Side-chain replacements in a nanobody against a DUF2218 domain-containing protein

The nanobody covers a patch of β-strands and adjoining loops on its target, a DUF2218 domain-containing protein. This surface combines exposed hydrophobic side chains, charged neighbours and accessible backbone, and extends to the C-terminal tail.

Target sequence: MGMISASNAVRTATGMIRRLKPGYRLELLSFKKDRSVTITRLGPGSLVVAEAGFEHHRWEVGEDEALRLLRDAIDREFPRSHQLRFSVRQDAGAE

Starting nanobody sequence: EVQLVESGGGVVQPGGSLRLSCVASRITISKNYMAWYRQTPGNQRDWLATITVSGKLYYADSVKGRFTVSRDNAKNTVYLQMNSLRPEDTALYYCRDLINLYWGQGTLVTVSS

Predicted complex (target, then binder):
Amino acid sequence: MGMISASNAVRTATGMIRRLKPGYRLELLSFKKDRSVTITRLGPGSLVVAEAGFEHHRWEVGEDEALRLLRDAIDREFPRSHQLRFSVRQDAGAE
Amino acid sequence: EVQLVESGGGVVQPGGSLRLSCVASRITISKNYMAWYRQTPGNQRDWLATITVSGKLYYADSVKGRFTVSRDNAKNTVYLQMNSLRPEDTALYYCRDLINLYWGQGTLVTVSS
């Protein structure tokens, strides 16, 4: 888990999505961890974009649409954030 | 809490077939993205197949044409039909819920020659 600049979040996530293996999830969280935007790869060319915070949505989409939805979700959930928590996960944190 | 219980593993000769089952509790498989993985000792778990909410199917190249994922919504169960099994398919096989990222306990498949 690390921190990234909110202004770079879309660019960073876009580069990482292409390398995301099936079953892996990219997560962006607010500092308080009370808002999130995630992308999970289901298979080649298939992703789930989800947000939880001010709004709650989940979309099964292709890669191009995932990038558009990601941008929109980041704008909705992190409008005043300077930094975001960033991680790539495969596990549910079994504890 | 979500539980995923795999079964159907066993010992089979090369060229044989097995059907694995994954029974889910506390989630509805028709509303989730379900996947199969396998793991050999000392290695990462490898993705094999996904069945999406909409019913789309995705397969890793290594199993495409030999393995088929399906589901039975009435039994809340996901299946992996494995045909033309090879010694390199020997592994611990896991079912996974891609929404909550939970793993099952695994079922062992041994393909011996």

Numbering is sequential along each chain and follows no antibody scheme. At the outset, binder Y33, T50 and L98 gather around target L42, while binder T52 and Y58 hydrogen-bond to target E60 and S46, respectively. The binder's framework meets the target loops at P22 and P44, and its CDR3 reaches target R25 and the tail from Q90 to A92.

All structures and effects are computed rather than measured, with each outcome drawn from a comparison of predicted interfaces. Every design is made from, and judged against, the best so far, called the reference.

1. With L98D in CDR3, predicted binding is much weaker. The leucine rests against target L42 and hydrogen-bonds through its backbone to target R25, whereas the aspartate variant cannot be placed reliably. Burying a charge beside a hydrophobic side chain is probably costly. The starting design remains the reference.

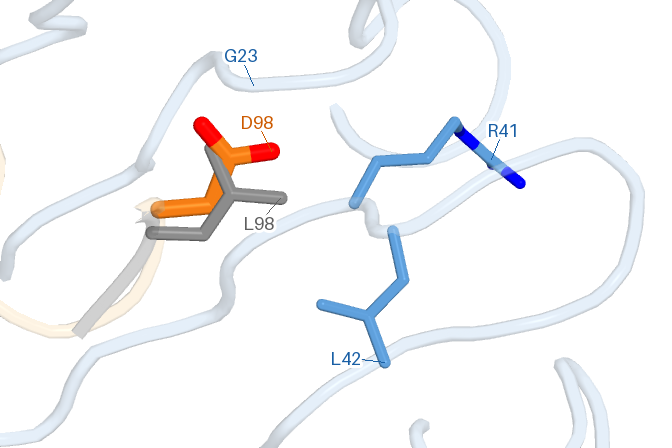
L98D, laid onto the earlier pose, with the old side chain in gray, the new in orange and target G23, R41 and L42 in blue. Here and below, any dashes link polar atoms that lie close in one sampled model; the text goes by what most predictions agree on, which may be fewer bonds.

2. Y33I, in CDR1, is predicted to weaken binding greatly. The tyrosine lies across target L42, V48 and E60, but with isoleucine no dependable arrangement of the complex emerges. Hydrophobic character alone does not appear to satisfy this site.

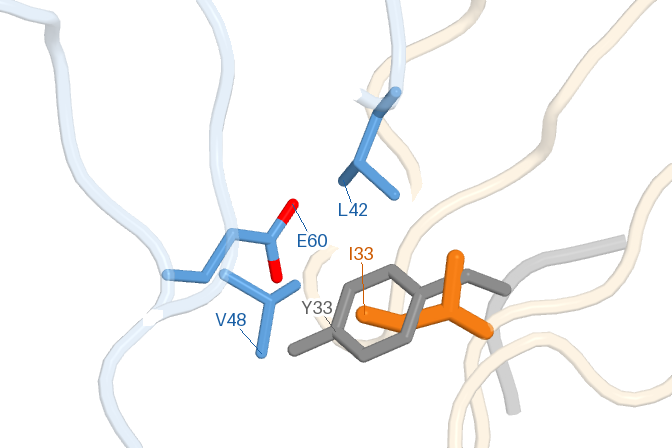
Y33I beside target L42, V48 and E60.

3. Y33L puts leucine at the same position, and computed binding goes down sharply. The contacts with target L42, V48 and E60 again give way to an uncertain placement. Leucine branches farther from the backbone than isoleucine, so β-branching is unlikely to be the whole problem.

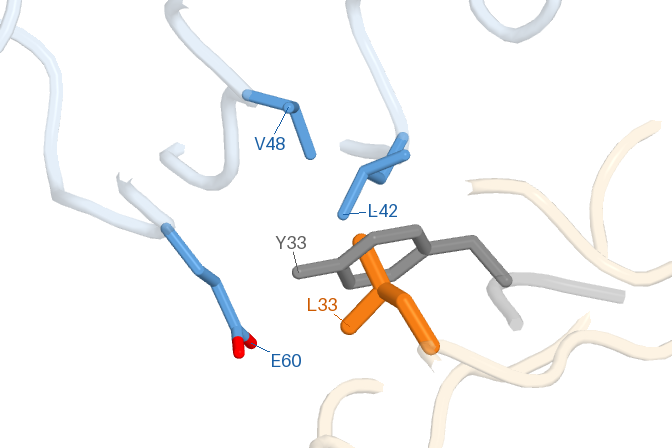
Y33L with target L42, V48 and E60.

4. V53Y, in CDR2, leaves predicted binding about the same. The valine only grazes target E60, and the larger tyrosine finds no lasting partner. A hydrogen bond appears between binder Q44 and target K21 without evident benefit, and the replacement is not kept.

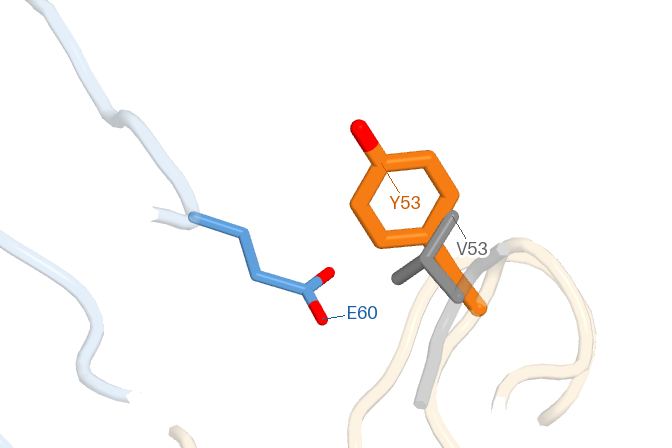
V53Y near target E60.

5. The design carrying Y33V is predicted to bind far more weakly. As with isoleucine and leucine, exchanging the ring that covers target L42, V48 and E60 leaves the nanobody without a well-defined position. Branched aliphatic side chains seem unsuited here, although there are no reliable contacts to show why.

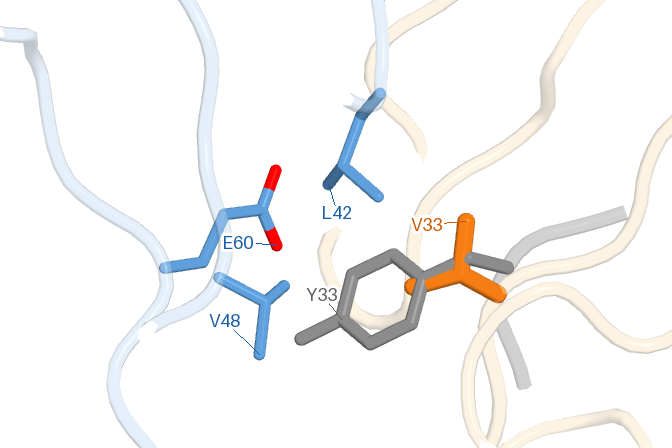
Y33V alongside target L42, V48 and E60.

6. L101F, in CDR3, is predicted to strengthen binding. The leucine touches target R25, D91 and A92; phenylalanine retains these neighbours and adds R89 and Q90, though the backbone hydrogen bond with A92 goes. Its broad, flat ring plausibly fits the long arginine and glutamine side chains better. Elsewhere, binder Y33 and S54 gain hydrogen bonds to target E60, while binder L98, I99 and Y102 give up some contact. This design becomes the reference.

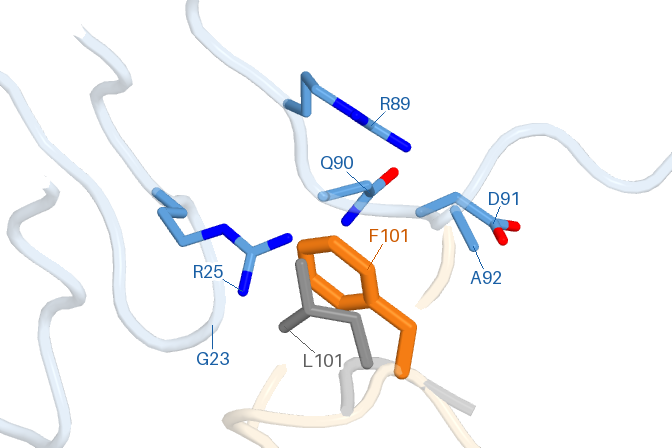
L101F among target G23, R25, R89, Q90, D91 and A92.

7. With L98M in CDR3, computed binding goes up. Methionine preserves the leucine's contact with target L42 and also reaches target P22. A flexible, unbranched hydrophobic chain seems able to bridge the strand and the loop without the burial cost expected of aspartate. The reference now carries L98M+L101F.

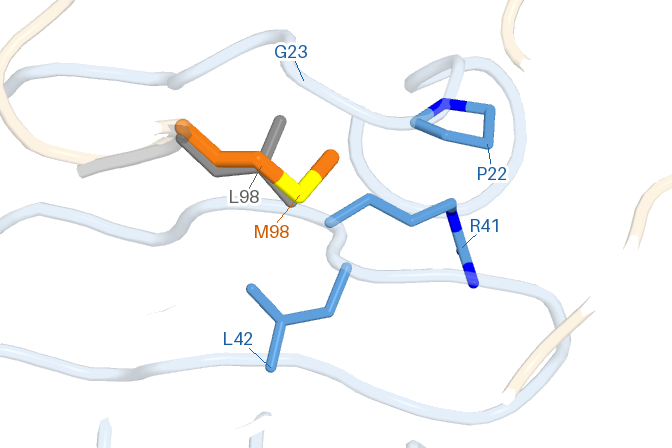
L98M beside target P22, G23, R41 and L42.

8. F101Y adds a hydroxyl to the CDR3 ring and is expected to hurt binding. Tyrosine hydrogen-bonds to target R25 and stays against D91, but loses the phenylalanine's contacts with target R89, Q90 and A92. Accommodating the hydroxyl may draw the ring away from the tail, and phenylalanine is retained.

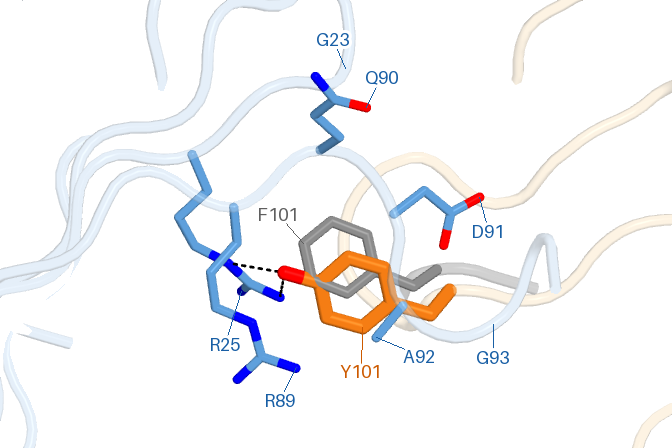
F101Y with target G23, R25 and the stretch from R89 to G93.

9. Y33N brings a small amide into CDR1, and predicted binding is weaker. In the reference, the tyrosine spans target L42, V48, R58 and E60 and hydrogen-bonds to E60. Asparagine reaches only L42, and binder F101 also parts from target A92. The smaller footprint may matter because no new contact offsets it.

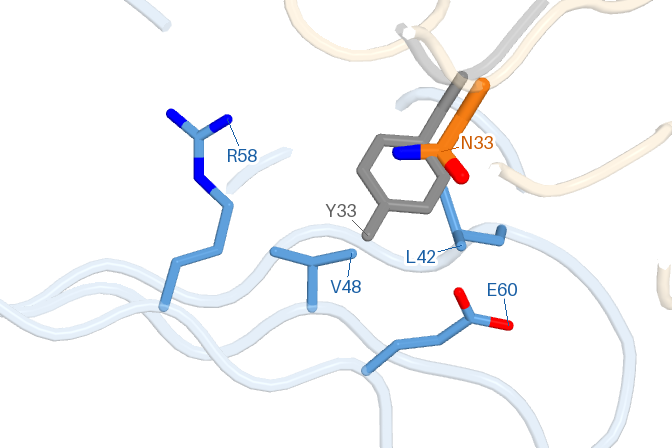
Y33N near target L42, V48, R58 and E60.

10. F101L, which restores the starting residue, is predicted to weaken binding greatly. Leucine recovers the backbone hydrogen bond with target A92 but lacks the ring's contacts with target R25 and R89. Losses elsewhere include the bond from binder Y33 to target E60. Together with design 6, this suggests that the ring is worth more than the backbone bond.

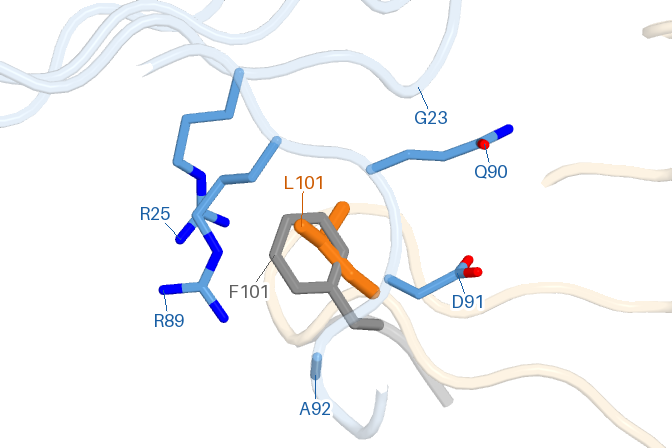
F101L among target G23, R25, R89, Q90, D91 and A92.

11. The design with V53P in CDR2 is predicted to bind more weakly. Valine scarcely meets the target and proline makes no persistent contact, but binder T52 loses its hydrogen bond to target E60 and its contact with L42. Binder Y33 also stops resting against E60. Proline restricts the backbone and lacks an amide hydrogen, so it probably disturbs the loop that positions these neighbours.

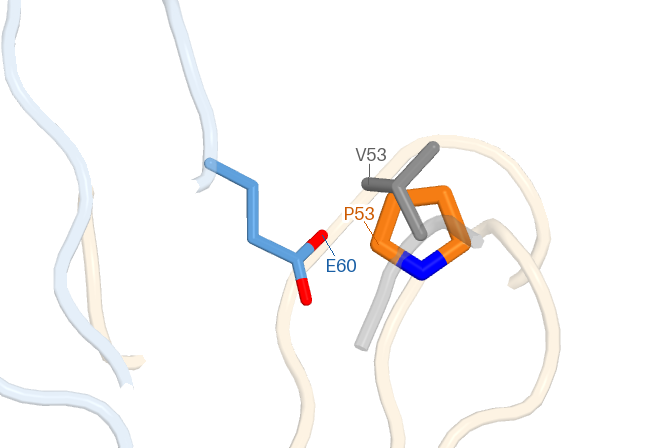
V53P beside target E60.

12. With F101N in CDR3, computed binding goes down. Of the target surface that the ring covers, comprising R25 and R89 to A92, asparagine keeps only D91. Binder Y37 also loses its hydrogen bond to the backbone of target P22. A short polar side chain appears unable to span this patch.

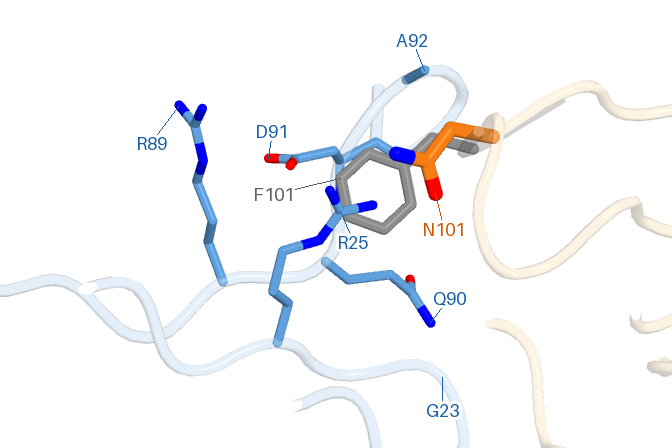
F101N with target G23, R25, R89, Q90, D91 and A92.

13. R96I, at the base of CDR3, is expected to hurt binding. The arginine hydrogen-bonds to the backbones of target G23 and Q90, whereas isoleucine, shorter and without side-chain donors, holds no stable contact. Binder R45 and W103 pick up interactions with target G93, but these apparently do not make up for the lost bridge.

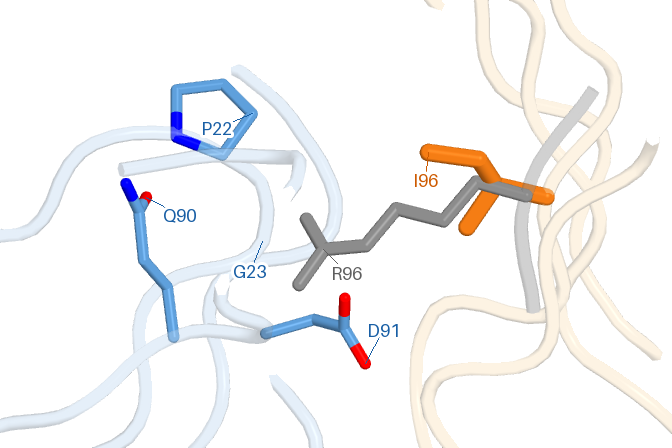
R96I near target P22, G23, Q90 and D91.

14. After K31Y in CDR1, predicted binding is essentially unchanged. Lysine and tyrosine each merely brush target R58, which suggests that the position is too peripheral for either charge or aromatic bulk to count. The reference is still L98M+L101F.

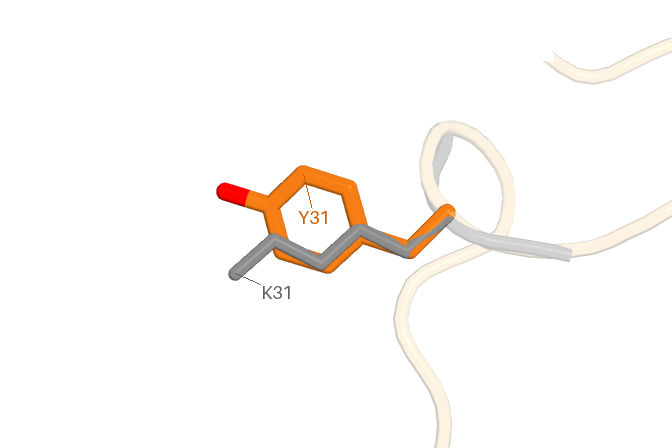
K31Y, with no target residue close enough to be drawn.

15. Y33F removes the tyrosine hydroxyl, and computed binding stays about level. The ring still covers target L42, V48, R58 and E60 but no longer hydrogen-bonds to E60, while binder W103 gains a bond to target D91. The hydroxyl therefore seems dispensable, though the replacement is not carried forward.

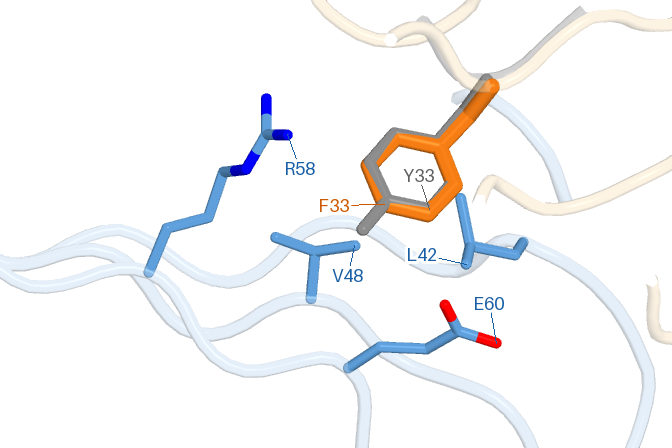
Y33F alongside target L42, V48, R58 and E60.

16. The design carrying Y33S is predicted to bind more tightly. Serine touches only target L42, giving up V48, R58 and E60, and binder W47 and I99 also lose some contact. Binder Y58, however, gains a contact with target G45 and a hydrogen bond to the backbone of target S46. A very small residue may let CDR2 settle against that turn, a gain not seen with asparagine; serine's own contacts do not explain the result. The reference becomes Y33S+L98M+L101F.

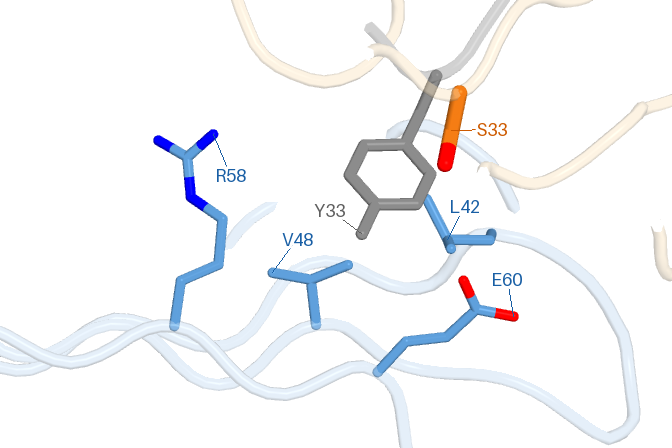
Y33S with target L42, V48, R58 and E60.

17. F101W enlarges the CDR3 ring and makes little difference to predicted binding. In this reference, phenylalanine meets target R25, Q90 and D91, and tryptophan trades Q90 for R89. Binder I99 gains contact with target T40, while binder R96 sits less closely against target G23. The site appears to accept either ring, and phenylalanine stays.

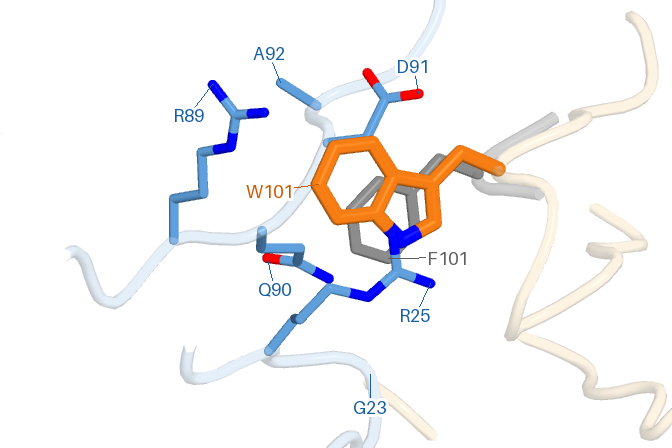
F101W among target G23, R25, R89, Q90, D91 and A92.

18. With Y58E in CDR2, predicted binding is about the same. Like tyrosine, glutamate follows the target turn from G43 to S46 and hydrogen-bonds to S46. Both it and binder K56 also bond to the backbone of target G45. The cost of stripping water from a carboxylate may cancel these gains, and the reference is unchanged.

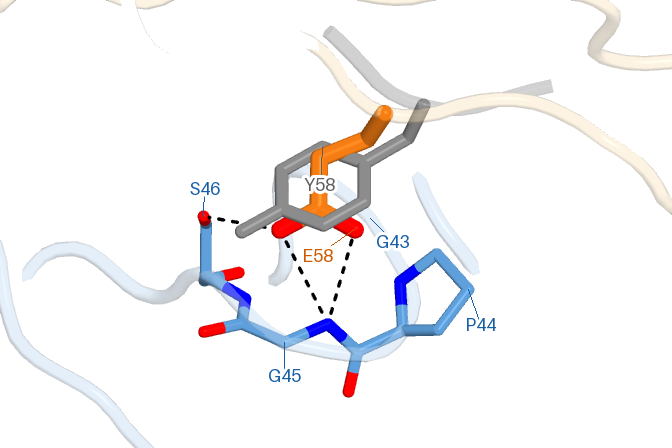
Y58E beside target G43, P44, G45 and S46.

The best design overall is design 16, Y33S+L98M+L101F. It is predicted to bind much more tightly than the starting nanobody, and its interface is modelled with confidence.

Final nanobody sequence: EVQLVESGGGVVQPGGSLRLSCVASRITISKNSMAWYRQTPGNQRDWLATITVSGKLYYADSVKGRFTVSRDNAKNTVYLQMNSLRPEDTALYYCRDMINFYWGQGTLVTVSS

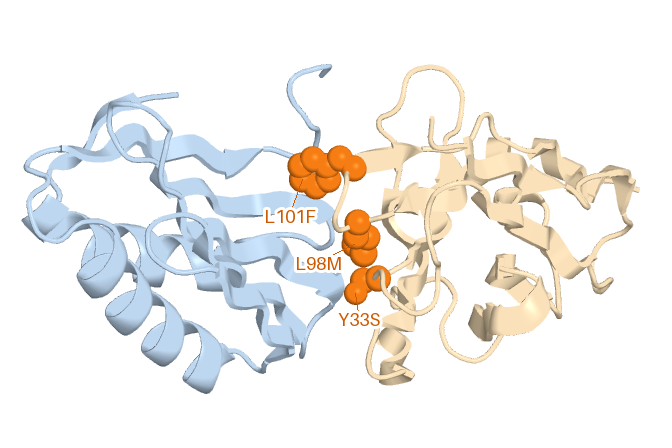
The whole final complex, with the target in pale blue, the binder in pale orange and side chains that differ from the start as orange spheres.

Against this target, the predictions favor a binder anchored through CDR3. Arginine at binder position 96 links the backbones of target G23 and Q90, methionine at 98 spans target P22 and L42, and phenylalanine or tryptophan at 101 lies against target R25 and the tail. In CDR2, they favor preserving the loop through which binder T52, V53 and S54 hydrogen-bond to target E60, with either tyrosine or glutamate at binder position 58 along the turn ending at target S46. Serine is preferred at binder position 33, where tyrosine and phenylalanine are workable alternatives.

The predictions argue against branched aliphatic residues or asparagine at binder position 33, proline at 53, isoleucine at 96, aspartate at 98, and leucine, asparagine or tyrosine at 101. Tyrosine at the peripheral positions 31 and 53 offers no expected gain, and an added hydrogen bond is not in itself a sign of stronger predicted binding.